Designing a nanobody against an acyl carrier protein

The target is an acyl carrier protein from Actinomycetes.

Target sequence: MTTTTVLDELRSMLVQVLDQYGLDDVEITRETSFHDDLGLESIDLVTLGSLLVEHYGEHVNLAAFLAELDIDRVIALTVGDLVDFVIARVA

Starting nanobody, numbered sequentially along its chain: QLQLVESGGGLVQAGGSLRLSCTASGSVNSMGWFRQGPGKEREFVASINWDSGKTYYVDSVKGRFTISRDNAKNTLYLQMNSLKSEDTAVYYCAALEISPYYFGIHWGKGTRVTVSS

Structure prediction before any mutation:
């Protein structure tokens, strides 16, 4: 499994979530920040979490992952961090 | 509708101390303090995980600032000792809320701290 494959899959999921806010043409890279670039308040993380479970299985639990982060780490969270989280959880 | 109310800012001489407070109107997962000095971007100061009580600090305040919480009062504190002119900023309380219906960060309006030499 590669970081490029997971990034492409996450990009597809994020485009689906962002489409309802007219943000579906935003460029998404590993360095893209959820807070600063995508607007954390504009992302339906409940829906994203459901897409992750549907695609990767229940051991990829976004809500549990985010609940363990301190607020400074959530503000700094990037798409690349989520890629790394997914890779670490898939066996 | 999570509300955050800060207090405790003011004018203090270098080497002095201040204690900031922030009361949250509802459940939070993590709370912290950020600050914005003149002409600078907002920067992280300290945070505390609400359940575990684990704390984190930016290096420049370690040993001088202590973050704490009172779960019964749903209140966050920042004890600031050995204050320096560099600590002059507007201090913002922030709270991370995670629920089935919401994921986001709430910000207080800020409280000004001025450290004079």
């Amino acid at each position: 499994m590669t970081t490029t494959t997971v990034l492409d899959e996450l990009r597809s999921m994020l485009v689906q979530v962002l489409d309802q806010y007219g943000l579906d043409d935003v460029e998404i890279t590993r360095e893209t920040s959820f807070h600063d670039d995508l607007g954390l308040e504009s992302i339906d993380l409940v829906t994203l979490g459901s897409l992750l479970v549907e695609h990767y299985g229940e051991h990829v639990n976004l809500a549990a992952f985010l609940a363990e982060l301190d607020i400074d780490r959530v503000i700094a969270l990037t798409v690349g961090d989520l890629v790394d989280f997914v890779i670490a959880r898939v066996a | 509708q999570l509300q955050l109310v800060e207090s405790g800012g003011g004018l203090v001489q270098a080497g002095g101390s201040l204690r900031l407070s922030c009361t949250a109107s509802g459940s939070v997962n993590s709370m912290g303090w950020f600050r914005q000095g003149p002409g600078k971007e907002r920067e992280f100061v300290a945070s505390i995980n609400w359940d575990s009580g684990k704390t984190y600090y930016v290096d420049s305040v370690k040993g001088r600032f202590t973050i704490s919480r009172d779960n019964a009062k749903n209140t966050l504190y920042l004890q600031m000792n050995s204050l320096k002119s560099e600590d002059t900023a507007v201090y913002y309380c922030a709270a991370l809320e995670i629920s089935p219906y919401y994921f986001g960060i709430h910000w207080g309006k800020g409280t000004r701290v001025t450290v004079s030499s």

All structures and effects on binding here are computed, reflecting a prediction model's judgment of the interface and not a measurement.

Trial 1 makes the nanobody mutations M31L, in CDR1, and I105M, in CDR3. The modelled interface deteriorates sharply. M31 only grazes target I71, whereas I105 packs against target L40, I71 and I75. Losing that branched side chain may be the greater cost, but the variant has no reliable pose to inspect.

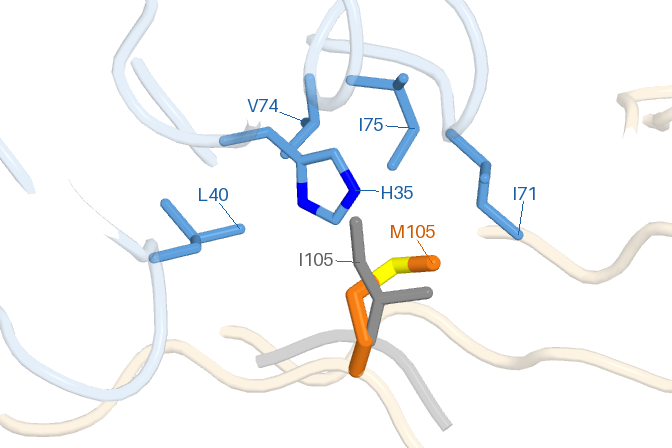
I105M beside target H35, L40, I71, V74 and I75, with the old side chain gray, the new one orange and target residues blue. These views use one predicted model apiece and draw its polar contacts as dashes; some don't hold up in repeat predictions, and the text doesn't count them.

Trial 2 applies L96A, in CDR3, to the starting design, and the modelled interface improves. Leucine presses against target I71 and V74, which alanine hardly reaches. Elsewhere, S30 gains packing on target D70 and I71, and I98 on target A63, while contacts with target L40 and the Y56 hydrogen bond to target D70 disappear. The smaller residue probably lets the nanobody settle differently. This becomes the current lead.

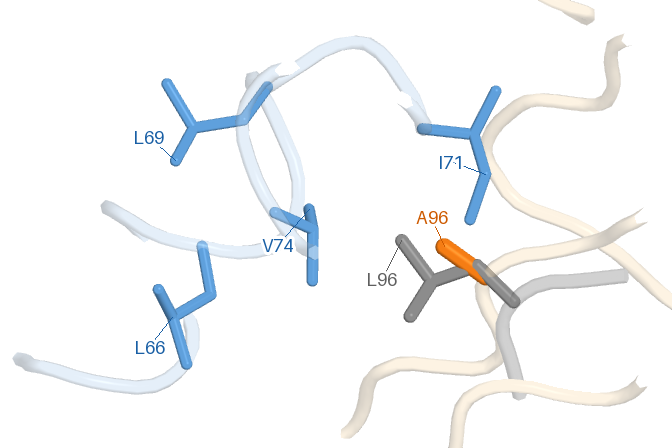
L96A with target L66, L69, I71 and V74.

With S47Q, just before CDR2, trial 3 sees the modelled interface deteriorate severely. Serine hydrogen-bonds to target D72, and the glutamine variant cannot be placed with confidence. Both residues are polar, so the extra length is the likely problem.

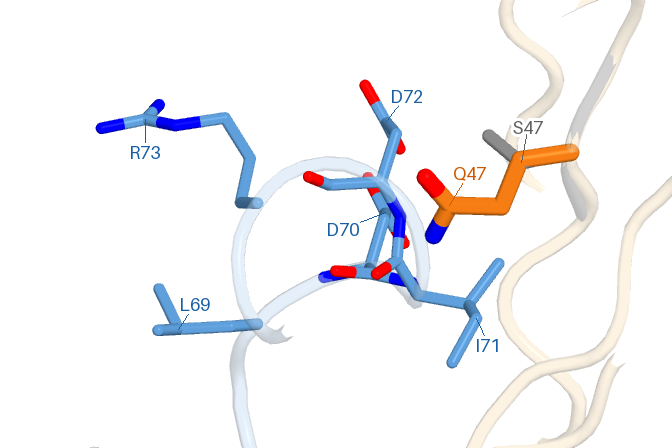
S47Q overlaid on the earlier pose, near target L69, D70, I71, D72 and R73.

Trial 4 pairs A95M with I105M in CDR3. The modelled interface deteriorates greatly, leaving no dependable pose. A95 brushes target I71, and I105 now rests against target H35, I71, V74 and I75. I105M has featured in two setbacks, though never alone, and added bulk at position 95 could also be responsible.

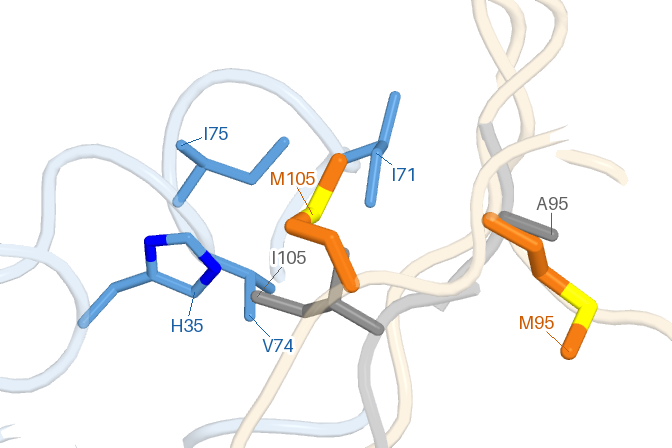
I105M and A95M on the earlier pose, with target H35, I71, V74 and I75.

S30G and I98V follow in trial 5, bringing a large deterioration in the modelled interface. S30 packs on target D70 and I71 and hydrogen-bonds to the latter's backbone, while I98 covers A63, L66 and A67 on a target helix. Both mutations remove contacting atoms, which may explain why no convincing pose emerges.

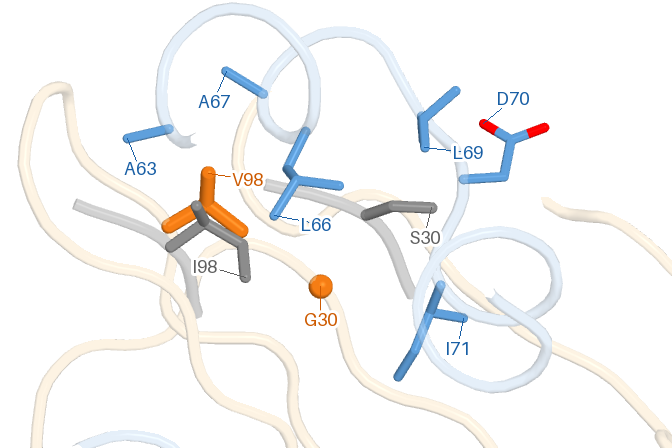
I98V and S30G with target A63, L66, A67, D70 and I71.

Trial 6 introduces E97R and F103I in CDR3. The modelled interface improves, and both join the current lead. Position 97 has no lasting target contact before or after. I103 keeps the backbone hydrogen bond to target S42 and packing on target L45, V46, A63 and L66, but loses target L62. A94 gains target I71, and P100 leaves target A63. Isoleucine may fit this hydrophobic patch better, or the charge reversal may suit an acidic target.

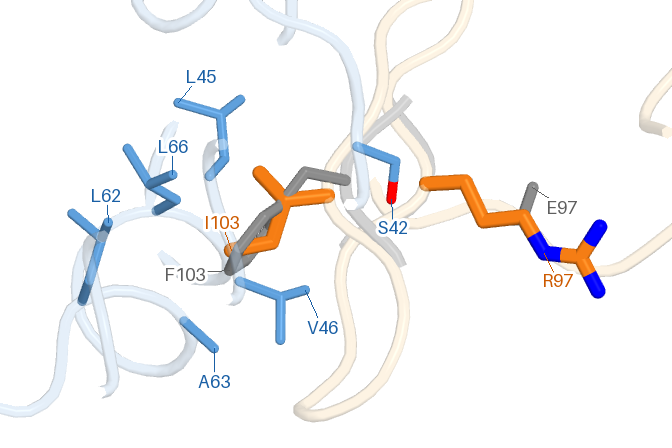
F103I and E97R with target S42, L45, V46, L62, A63 and L66.

In trial 7, N29Q in CDR1 and Y56R beside CDR2 leave the modelled interface essentially unchanged. Either residue at 29 just skims target A67. Tyrosine barely meets target D72, whereas arginine forms salt bridges with target D70 and D72. Losses may offset this, including the S47 hydrogen bond to target D72 and S30 packing on target D70. Neither mutation is kept.

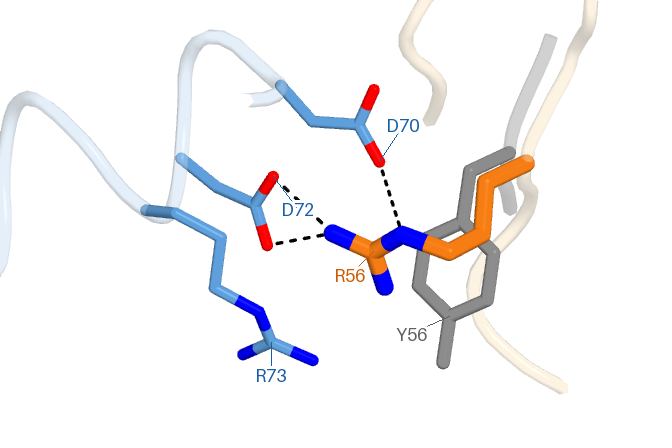
Y56R with target D70, D72 and R73.

Trial 8 tries S47N with S99G, and the modelled interface deteriorates. Position 99 remains at the fringe of target A63. N47 trades serine's hydrogen bond to target D72 for bonds to target D70 and the target I71 backbone, while S30 loses its own bond to that backbone. Asparagine seems to compete with a useful neighbor, although glycine could also loosen CDR3.

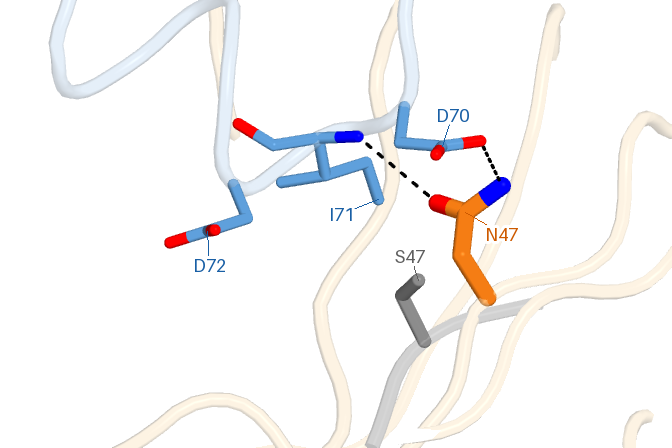
S47N with target D70, I71 and D72.

Trial 9 combines S30T with K54R, in CDR2. Here the modelled interface improves, and the pair enters the current lead. Threonine preserves serine's packing and hydrogen bond. Lysine has no persistent partner, but arginine forms a salt bridge with D70 in a target loop. I103 also gains target L62, as A94 loses target I71. The salt bridge is a plausible cause, though neither mutation is tested alone.

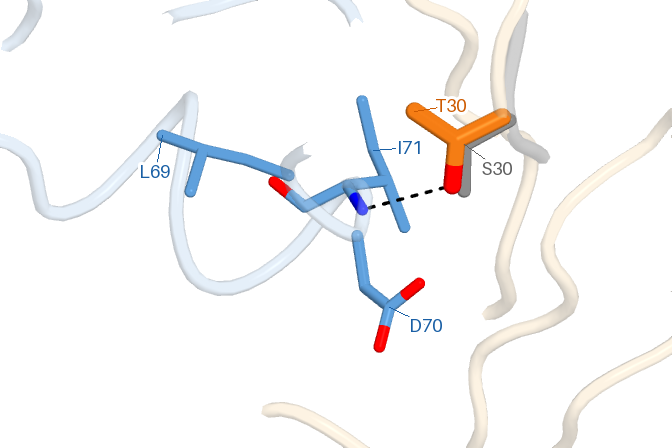
S30T with target L69, D70 and I71.

I98G is the only mutation in trial 10, and the modelled interface deteriorates drastically, with no trustworthy pose. Glycine removes the side chain covering target A63, L66 and A67 and makes the loop more flexible. This suggests that I98 is a hydrophobic anchor.

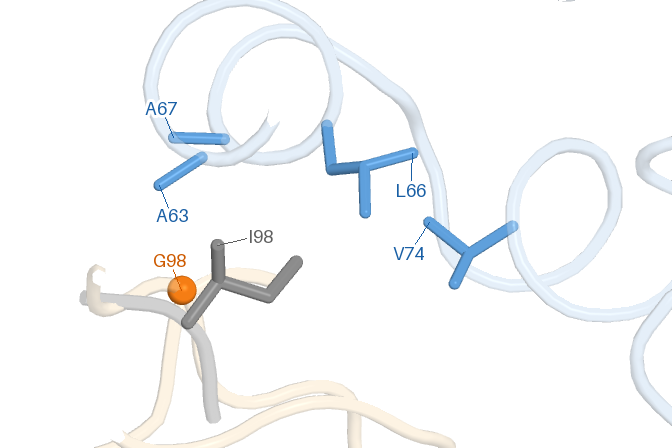
I98G overlaid on the earlier pose, with target A63, L66, A67 and V74.

Under S99R and I105A, in trial 11, the modelled interface deteriorates steeply. S99 scarcely meets target A63, but I105 lies against target H35, V74 and I75, a surface that alanine is probably too short to cover. With the pose uncertain, harm from arginine cannot be excluded.

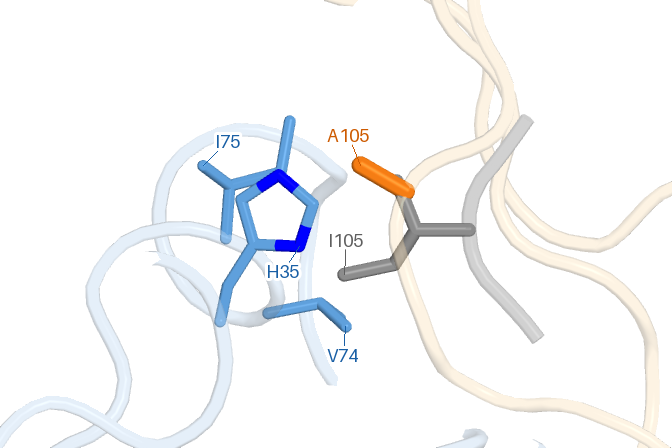
I105A on the earlier pose, near target H35, V74 and I75.

Trial 12 makes T30Q and the reversion I103F. The modelled interface deteriorates. Glutamine gives up packing on target D70 and the bond to the target I71 backbone, bonding instead to the backbone of target L66, A67 and L69. F103 has the same partners as I103, and framework R42 loses its salt bridge with target D36. The new hydrogen bonds may come at the price of a shifted fit.

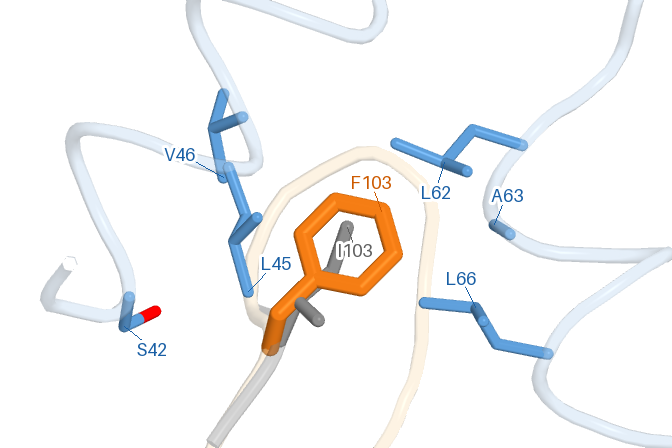
I103F with target S42, L45, V46, L62, A63 and L66.

Trial 13 brings S47H and A96M, and the modelled interface deteriorates heavily. In the current lead, S47 lightly touches target D70, I71 and D72, and A96 grazes target I71 and V74. The variant finds no clear pose, consistent with there being little room at these positions.

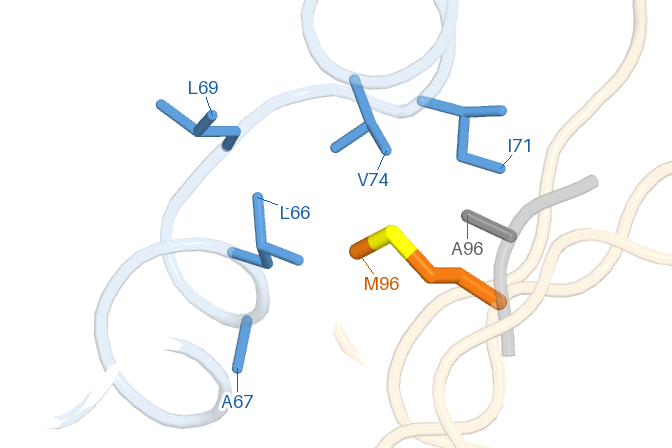
A96M with target L66, A67, L69, I71 and V74.

In trial 14, A96L and Y101D cause the modelled interface to deteriorate. Leucine regains packing on target V74, but I103 loses target L62. Position 101 stays peripheral, near target V46. The result agrees with the preference for alanine in trial 2, though adding negative charge against an acidic target may contribute.

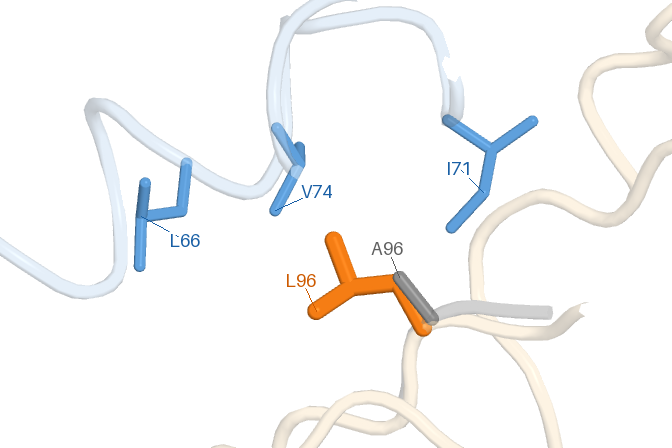
A96L with target L66, I71 and V74.

Trial 15 places N29L and G32F in and beside CDR1. A major deterioration of the modelled interface follows, without a credible pose. N29 only brushes target A67, and G32 target I71. A ring in place of glycine could crowd the interface or disturb the nanobody's fold, but these faint contacts do not settle the cause.

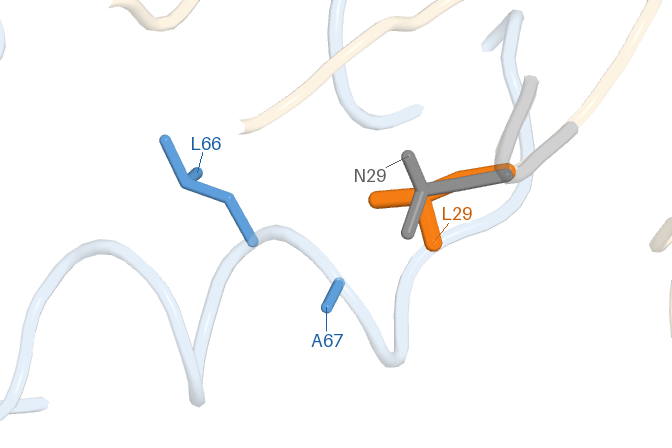
N29L overlaid on the earlier pose, with target L66 and A67.

With I98W and Y102L in trial 16, the modelled interface deteriorates sharply. Tryptophan keeps target L66 and A67 but exchanges target A63 for V74. Y102 packs on target S42, whereas leucine merely skims target V46. I103 loses its backbone hydrogen bond to target S42 and its packing on target V46, and the R42 salt bridge breaks. Together the mutations appear to dislodge CDR3.

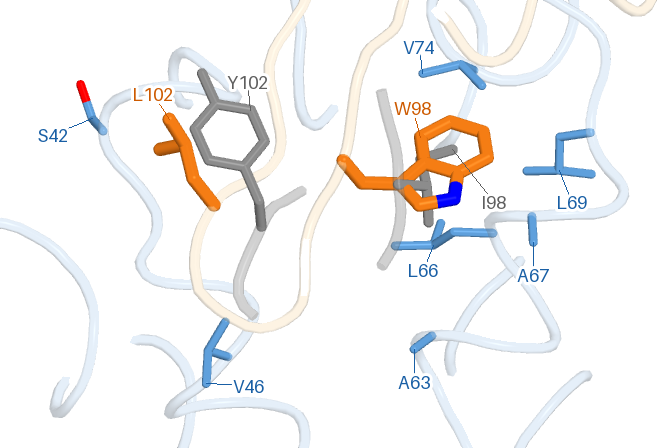
I98W and Y102L with target S42, V46, A63, L66, A67 and V74.

The best design overall is the lead from trial 9, carrying S30T, K54R, L96A, E97R and F103I. Its modelled interface is greatly improved over the start and is predicted with moderate confidence.

Final sequence: QLQLVESGGGLVQAGGSLRLSCTASGSVNTMGWFRQGPGKEREFVASINWDSGRTYYVDSVKGRFTISRDNAKNTLYLQMNSLKSEDTAVYYCAAARISPYYIGIHWGKGTRVTVSS

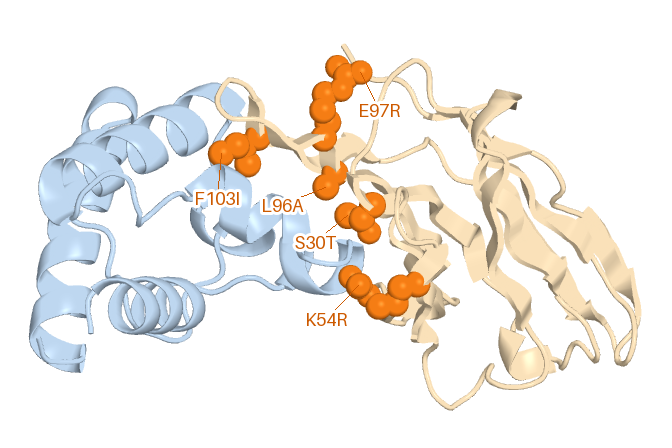
The final complex, with the target pale blue, the nanobody pale orange and side chains that differ from the start as orange spheres.

The predictions favor a binder that covers this target's helices with medium-sized, branched hydrophobic side chains: I98 on target A63, L66 and A67; I103 on target L45, V46, L62, A63 and L66; and I105 on target H35, V74 and I75. Aromatic residues complete the surface, with F34 on target I71, D72 and I75, F44 on target D72, Y102 on target S42, and W107 on target I75.

Around this core, they favor a small hydroxyl residue at 30 bonding to the target I71 backbone, arginines at 42 and 54 pairing with target D36 and D70, and hydrogen bonds from the I103 backbone to target S42 and from W107 to target H35. Positions 47 and 96 do best small, as serine and alanine.

The predictions argue against enlarging those two residues or stripping the side chain from 98. Less directly, since the evidence comes from paired mutations, they also disfavor replacing I105, putting valine or tryptophan at 98, and adding bulk at 32 or 95. New salt bridges or hydrogen bonds offer no assured gain in predicted binding when they displace existing contacts.